Mutating a nanobody against the toxin RelE

The target was the addiction module toxin RelE from Bacillales.

Target sequence: MEKKFEVVFIEEAKKEYRKLDGSVKKLVNVALAKLEVRADELGEDLTSKHGINLIGCRKIKFRNAGIRIVYRIVGNKTEIAEIITIGKREDNEVYKIAAKRLNIPESQ

Starting nanobody: QVQLVESGGGLVQPGRSLRLSCAASGYILSLGSTAWYRQAPGKQRELVASIGSFGGTIYADSVKGRFTISRDNGKNTVYLQMNSLKPEDTAVYYCNVPRENYWGQGTQVTVSS

Predicted starting complex, target first:
């Protein structure tokens, strides 16, 4: 039985999504539709990357647009793909921003 | 007040098609997932199809290739196109907004010779 996911944004990510230009937003929307079906199979697992513990978070990279999406899967009965960051950022920068938004200490 | 109203059910012969509609009021369907469930007599309610805010679709294996879920945002309505109907598709079909647990009253589909 296939899982289904609701895609939701934290407020900071919603603001970032609204700022995307039309062509980039179309690419992002295709990825978000895929998350609605297989968020647990998509994206790179970010557990223990570069001294930052982002357990449960995943990253999608749009190579041509230079865009990264960091999301996490939460919820019980209705699984939620919660979008944490969207934007043009280097990998290390995106991990630090995601940790800050989730209140995860960088060093422990 | 949220209301989900299903329509389009009926009695049809095997191999024929029906299109179900779920019109919503008091809730904007594009804000989340909308699903079709069905329940045959004496059976548990089962998921038939789902469509998400961004258009991601999920189908039960028993209906893949025959049924298509879609949404018209302008009409705030979700559809289920049911082709190549079989007697096994006989059930009451319900529209559902899973995240909010809203349910319609259902529409009967009967596939019989």
């Amino acid at each position: 039985m296939e899982k289904k996911f609701e895609v939701v944004f934290i407020e900071e990510a919603k603001k970032e999504y609204r700022k995307l230009d039309g062509s980039v937003k179309k690419l992002v929307n295709v990825a978000l539709a895929k998350l609605e079906v297989r968020a647990d199979e998509l994206g790179e697992d970010l557990t223990s990357k570069h001294g930052i513990n982002l357990i449960g978070c995943r990253k999608i990279k749009f190579r041509n647009a230079g865009i990264r999406i960091v999301y996490r899967i939460v919820g019980n009965k209705t699984e939620i793909a919660e979008i944490i960051t969207i934007g043009k950022r280097e990998d290390n920068e995106v991990y630090k921003i995601a940790a800050k938004r989730l209140n995860i200490p960088e060093s422990q | 007040q949220v209301q989900l109203v299903e329509s389009g059910g009926g009695l049809v012969q095997p191999g024929r098609s029906l299109r179900l509609s779920c019109a919503a009021s008091g809730y904007i369907l594009s804000l989340g997932s909308t699903a079709w469930y069905r329940q045959a007599p004496g059976k548990q309610r089962e998921l038939v199809a789902s469509i998400g805010s961004f258009g991601g679709t999920i189908y039960a294996d028993s209906v893949k290739g025959r049924f298509t879920i879609s949404r018209d945002n302008g009409k705030n309505t979700v559809y289920l196109q049911m082709n190549s109907l079989k007697p096994e598709d006989t059930a009451v079909y319900y529209c559902n907004v899973p995240r909010e647990n809203y349910w319609g009253q259902g529409t009967q589909v009967t596939v019989s010779s």

Every structure and binding outcome described here came from computation, and none was measured.

The first design paired p.Ile58Phe in the binder's CDR2 loop with p.Pro98Arg in CDR3, and showed reduced predicted binding compared with the start. Ile58 had rested against the target's Glu2, Lys4 and Val37, while Pro98 had only grazed Lys4. The variant could not be placed reliably on the target, and neither mutation could be singled out as the cause.

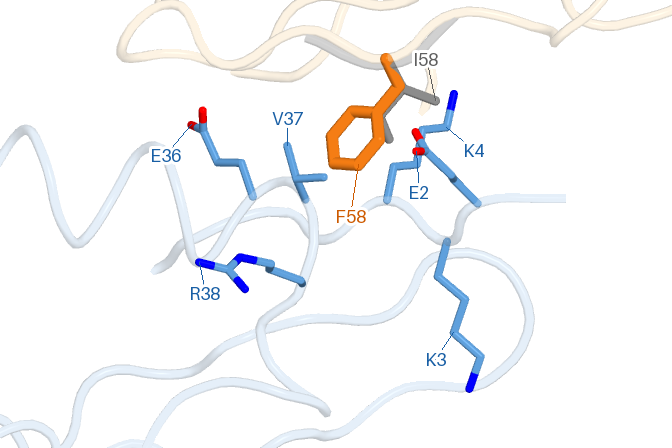
The p.Ile58Phe mutation, overlaid on the earlier pose, with the old side chain in gray, the new in orange, and target Glu2, Lys3, Lys4, Glu36, Val37 and Arg38 in blue. In every panel, a dashed line is a polar contact in that particular model; the text goes by what most predictions agree on, which may be fewer bonds.

Adding p.Ser30Asp in CDR1 and p.Gly56Ala in CDR2 to the starting binder was predicted to tighten binding. Ser30 had lacked a steady partner, whereas Asp30 formed a salt bridge with the target's Arg18. Ala56 kept a backbone hydrogen bond to target Glu36 and also nestled against that residue and Lys3. The pose shifted, bringing binder Leu31 against target Phe9, Lys14 and Tyr17. Meanwhile, binder Ile58 left target Glu2 and Lys4, and binder Lys64 lost its salt bridge to Glu2. The two mutations shared the credit, and both entered the running best.

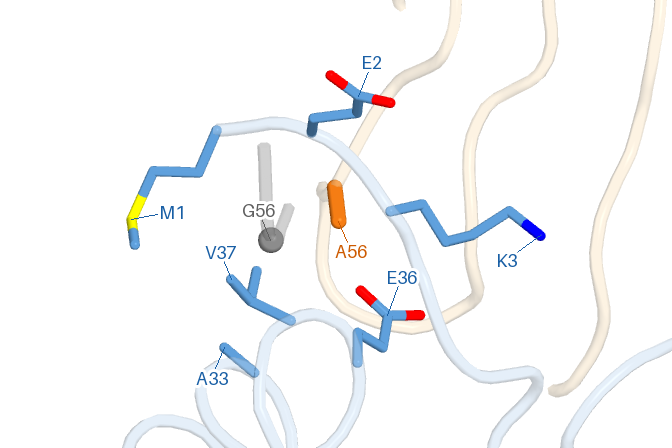
The p.Gly56Ala mutation with target Met1, Glu2, Lys3, Ala33, Glu36 and Val37.

Against the running best, p.Gly55Leu in CDR2 lost on predicted binding. The backbone hydrogen bond to target Glu36 survived, but the larger side chain found no new partner. The contacts did not explain the loss, though glycine may allow a loop shape that leucine strains.

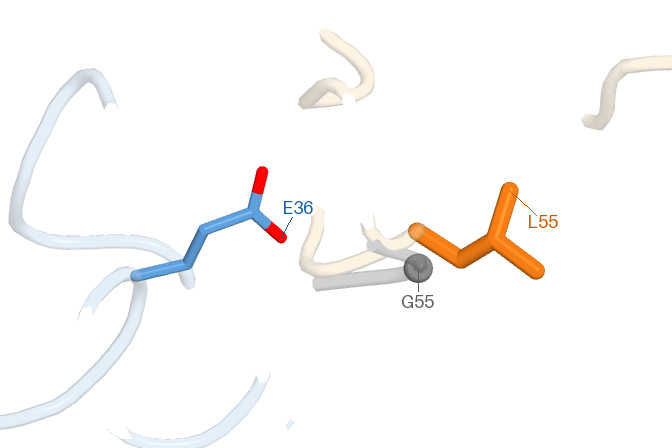
The p.Gly55Leu mutation beside target Glu36.

The p.Ser33Thr variant, in CDR1, seemed from the prediction to bind less strongly than the running best. Like serine, threonine made backbone and side-chain hydrogen bonds to target Glu6, and it also touched target Lys3. Nothing in these contacts accounted for the decline.

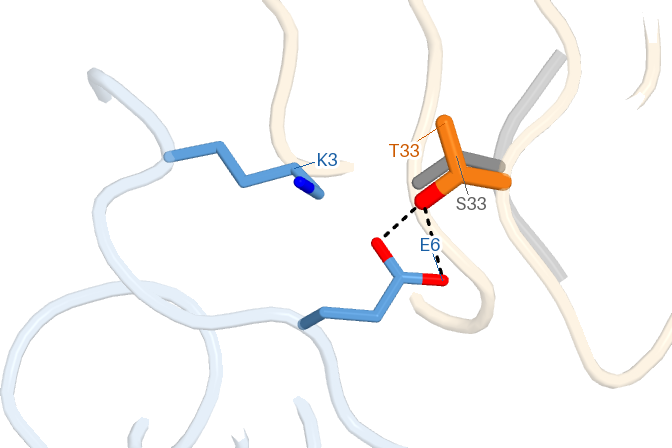
The p.Ser33Thr mutation with target Lys3 and Glu6.

At the same position, the p.Ser33Asn variant showed reduced binding in the model. Asparagine lay against target Glu6 without serine's hydrogen bonds, and binder Thr57 lost its backbone pairing with target Met1 and Lys3. The longer amide may have fitted poorly enough to disturb the neighboring loop.

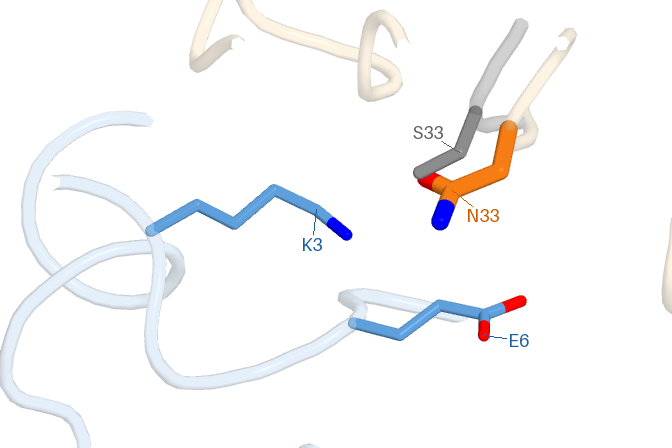
The p.Ser33Asn mutation with target Lys3 and Glu6.

Introducing p.Ile28Val in CDR1 was expected to leave binding about the same. Both side chains only brushed target Arg18, so trimming a carbon probably mattered little at this edge of the interface. The running best kept Ile28.

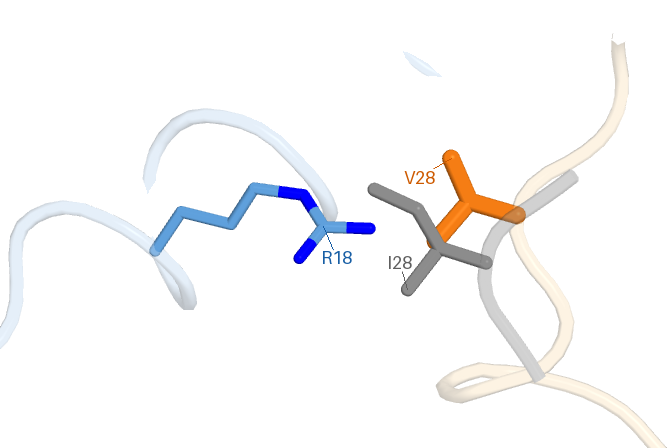
The p.Ile28Val mutation near target Arg18.

Against the running best, p.Asp30Tyr in CDR1 with p.Phe54Val in CDR2 lost heavily on predicted binding, and no dependable pose emerged. Tyrosine removed the charge that had paired with target Arg18. Phe54 had filled a largely hydrophobic site lined by the target's Val7, Phe9, Tyr17, Asn29, Leu32, Ala33 and Glu36, which valine was probably too small to span. Either mutation could have caused the drop.

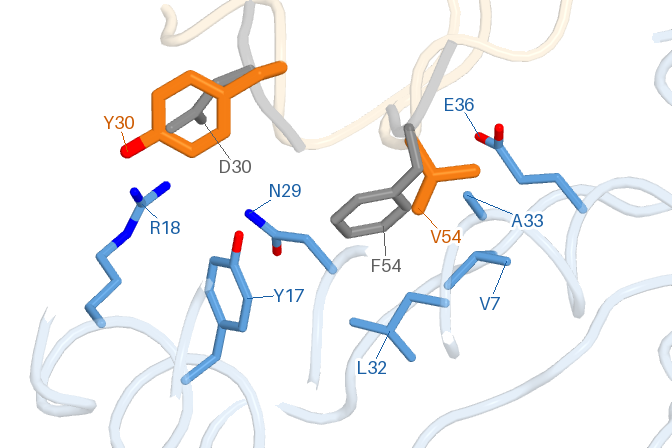
The p.Phe54Val and p.Asp30Tyr mutations, overlaid on the earlier pose, with target Val7, Tyr17, Arg18, Asn29, Leu32, Ala33 and Glu36.

The p.Asp30Glu variant appeared in the model to bind far less strongly than the running best. Glutamate kept the negative charge and added just one methylene, yet the binder's position became uncertain. This suggested that the salt bridge with target Arg18 depended on reach and geometry as well as charge.

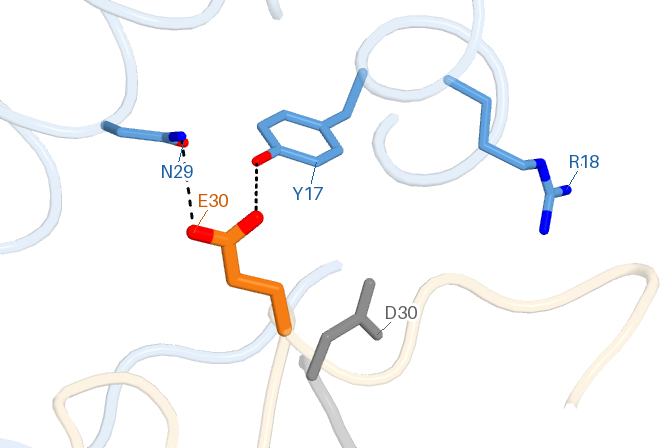
The p.Asp30Glu mutation with target Tyr17, Arg18 and Asn29.

The p.Ser33Asp variant showed improved predicted binding and became the running best. Aspartate gave up serine's side-chain hydrogen bond to target Glu6, kept the backbone one, and gained a salt bridge with target Lys3. That attraction apparently outweighed sitting near the like charges of target Glu6 and Glu36. Elsewhere, binder Ile58 and Lys64 regained their contacts with target Glu2, while binder Thr57 lost its backbone bond to target Met1.

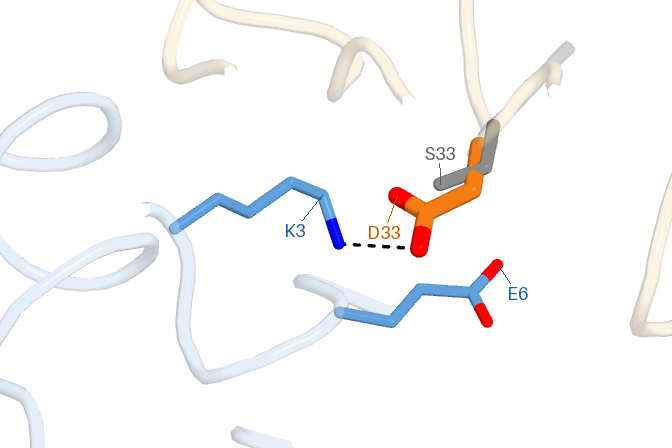
The p.Ser33Asp mutation with target Lys3 and Glu6.

Adding p.Arg99Ser in CDR3 was predicted to make binding much weaker. Arg99 had lain across Glu6 and Val8 on a target strand, and the variant had no trustworthy pose. Arginine's long side chain offers a packing surface as well as a charge, and serine presumably could not replace it.

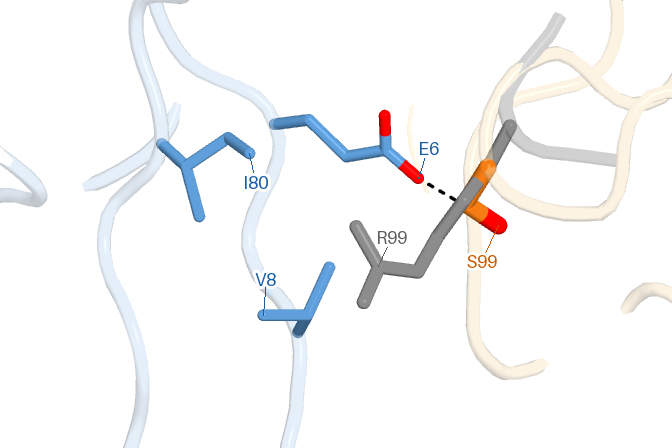
The p.Arg99Ser mutation with target Glu6, Val8 and Ile80.

Compared with the running best, p.Leu31Asp in CDR1 with p.Gly52Tyr in CDR2 fell far behind on computed binding. Leu31 had leaned on target Lys14 and Arg18, while Gly52 had made only glancing contact with target Lys3 and Glu36. Aspartate may have sacrificed useful nonpolar contact, or tyrosine may have crowded the interface. With simultaneous mutations and no reliable pose, the cause stayed open.

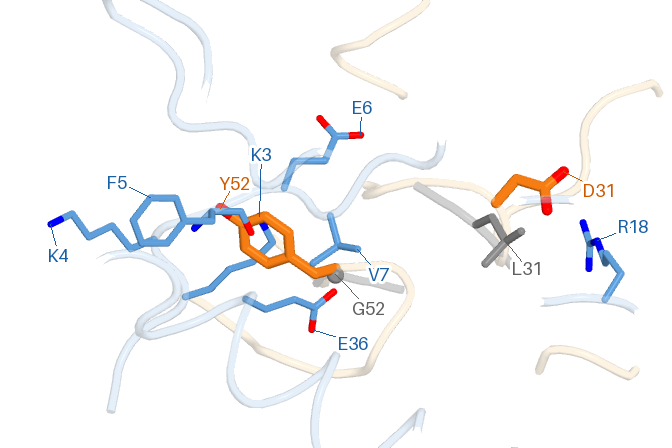
The p.Gly52Tyr and p.Leu31Asp mutations, overlaid on the earlier pose, with target Lys3, Lys4, Phe5, Glu6, Val7, Arg18 and Glu36.

The p.Ile58Lys variant, in CDR2, seemed by prediction to bind less strongly than the running best. Isoleucine had touched target Glu2 and Lys3, but lysine kept only the Glu2 contact and formed no salt bridge. A positive charge may have been unwelcome so near Lys3.

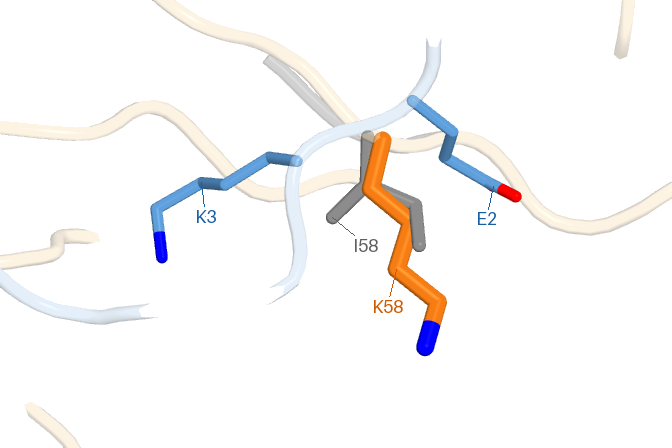
The p.Ile58Lys mutation with target Glu2 and Lys3.

Next door, the p.Thr57Ile variant showed essentially unchanged predicted binding. Position 57 held target Lys3 through a hydrogen bond between backbones, which either residue could supply. Binder Asp33 gained some packing against Lys3 without evident benefit, and the running best kept Thr57.

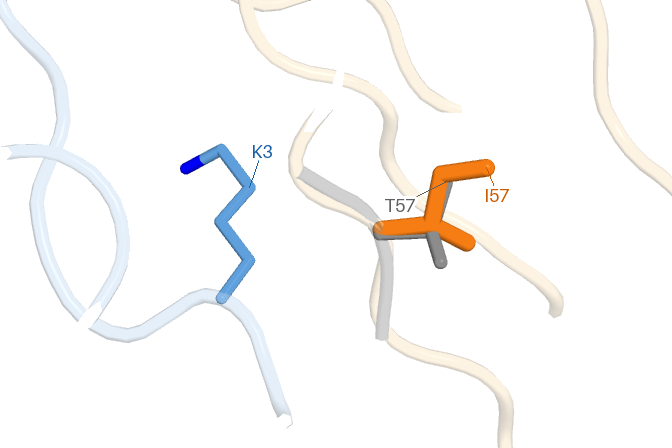
The p.Thr57Ile mutation beside target Lys3.

Putting p.Ser53Arg into CDR2 was expected to weaken binding sharply. Ser53 had bonded to target Glu36 through its backbone, and with arginine the binder found no convincing placement. Although its charge complemented Glu36, arginine was probably too bulky for a loop held so close to the target.

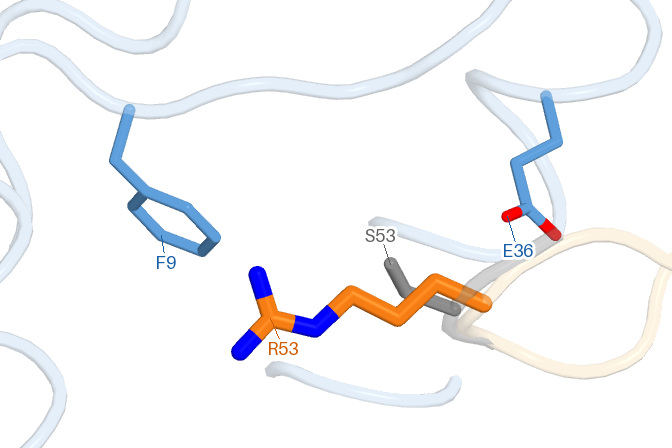
The p.Ser53Arg mutation with target Phe9 and Glu36.

Against the running best, p.Ser53Ala won on predicted binding and was carried forward. Alanine made the same backbone hydrogen bond to target Glu36, so the contacts left the gain unexplained. Taken with the arginine result, it suggested a position that suited a small side chain and had no need of a hydroxyl.

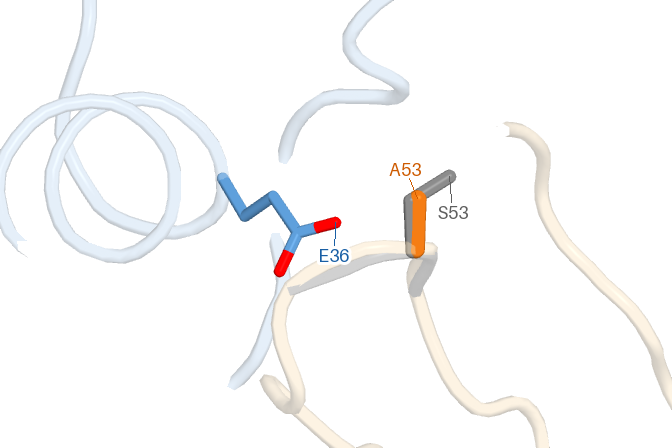
The p.Ser53Ala mutation beside target Glu36.

A design combining p.Ile58Lys and p.Arg99Ser appeared in the model to bind far less strongly than the running best. It replaced the side chains that had met target Glu2 and Lys3 at one site and Glu6 and Val8 at another, and its pose was unresolved. Each mutation had been unfavorable alone, so both may have contributed.

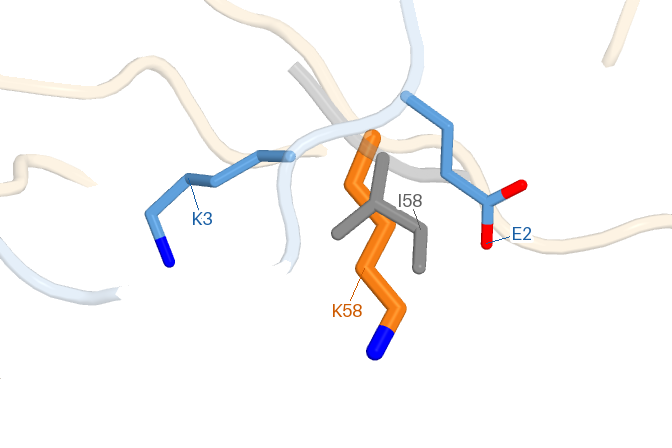
The p.Ile58Lys mutation near target Glu2 and Lys3.

The p.Asp33Thr variant showed greatly reduced predicted binding. Threonine made a side-chain hydrogen bond to target Glu6, but lost the backbone bond to it and the salt bridge to target Lys3. Binder Ile58 and Lys64 also let go of target Glu2. This supported the idea that a negative charge here helped hold the target's N-terminal segment.

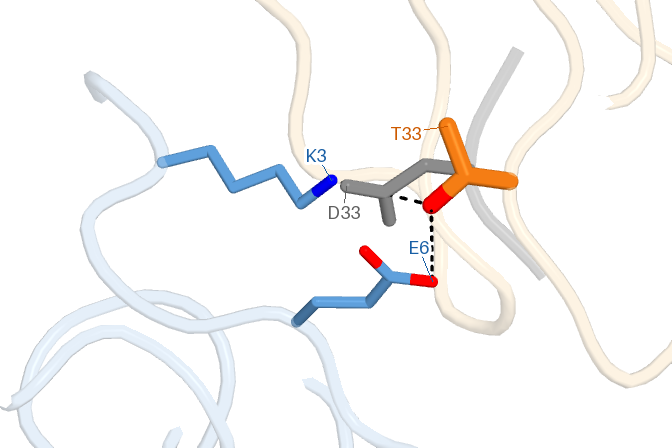
The p.Asp33Thr mutation with target Lys3 and Glu6.

Adding p.Arg99Ser alone, now to the binder carrying Ala53, was predicted to make binding much weaker. Serine scarcely reached target Glu6 and lost arginine's contact with target Val8. Binder Asp33 also lost its backbone bond to Glu6, and binder Ile58 came away from target Lys3, suggesting that Arg99 steadied the interface beyond its own contacts. The mutation was not kept.

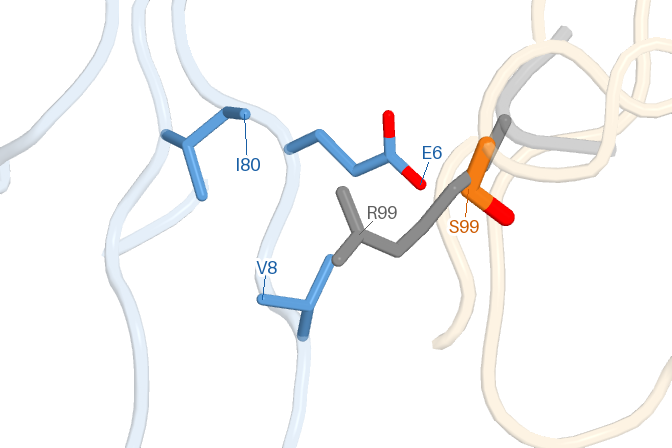
The p.Arg99Ser mutation near target Glu6, Val8 and Ile80.

The overall best design carried p.Ser30Asp, p.Ser33Asp, p.Ser53Ala and p.Gly56Ala. Its predicted binding was far better than that of the start, with moderate confidence in the modelled interface.

Final nanobody: QVQLVESGGGLVQPGRSLRLSCAASGYILDLGDTAWYRQAPGKQRELVASIGAFGATIYADSVKGRFTISRDNGKNTVYLQMNSLKPEDTAVYYCNVPRENYWGQGTQVTVSS

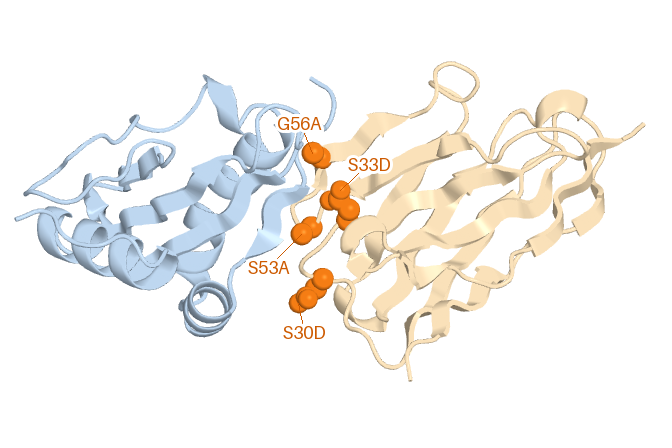
The final complex, with the target in pale blue, the binder in pale orange, and the side chains that differ from the start as orange spheres.

For this target, the predictions favored a CDR2 that gripped target Glu36 through the backbone of binder residues 53 to 56. The preferred side chains there were small (Ala53, Gly55 and Ala56), flanking an aromatic Phe54 that sat between a target strand and helix, although positions 54 and 56 were never changed alone. In CDR1 they favored short acidic side chains, with binder Asp30 facing target Arg18 and binder Asp33 facing target Lys3. The binder's nonpolar Leu31 and Ile58 added packing, its framework Lys64 paired with target Glu2, and its long Arg99 covered target Glu6 and Val8. Binder positions 28 and 57 tolerated the swaps tried.

The predictions argued against bulk at binder positions 53 and 55, a longer acid at 30, threonine or asparagine at 33, lysine at 58, and shortening Arg99 to serine. Complementary charge appeared to help only when the side chain carrying it also fitted the site.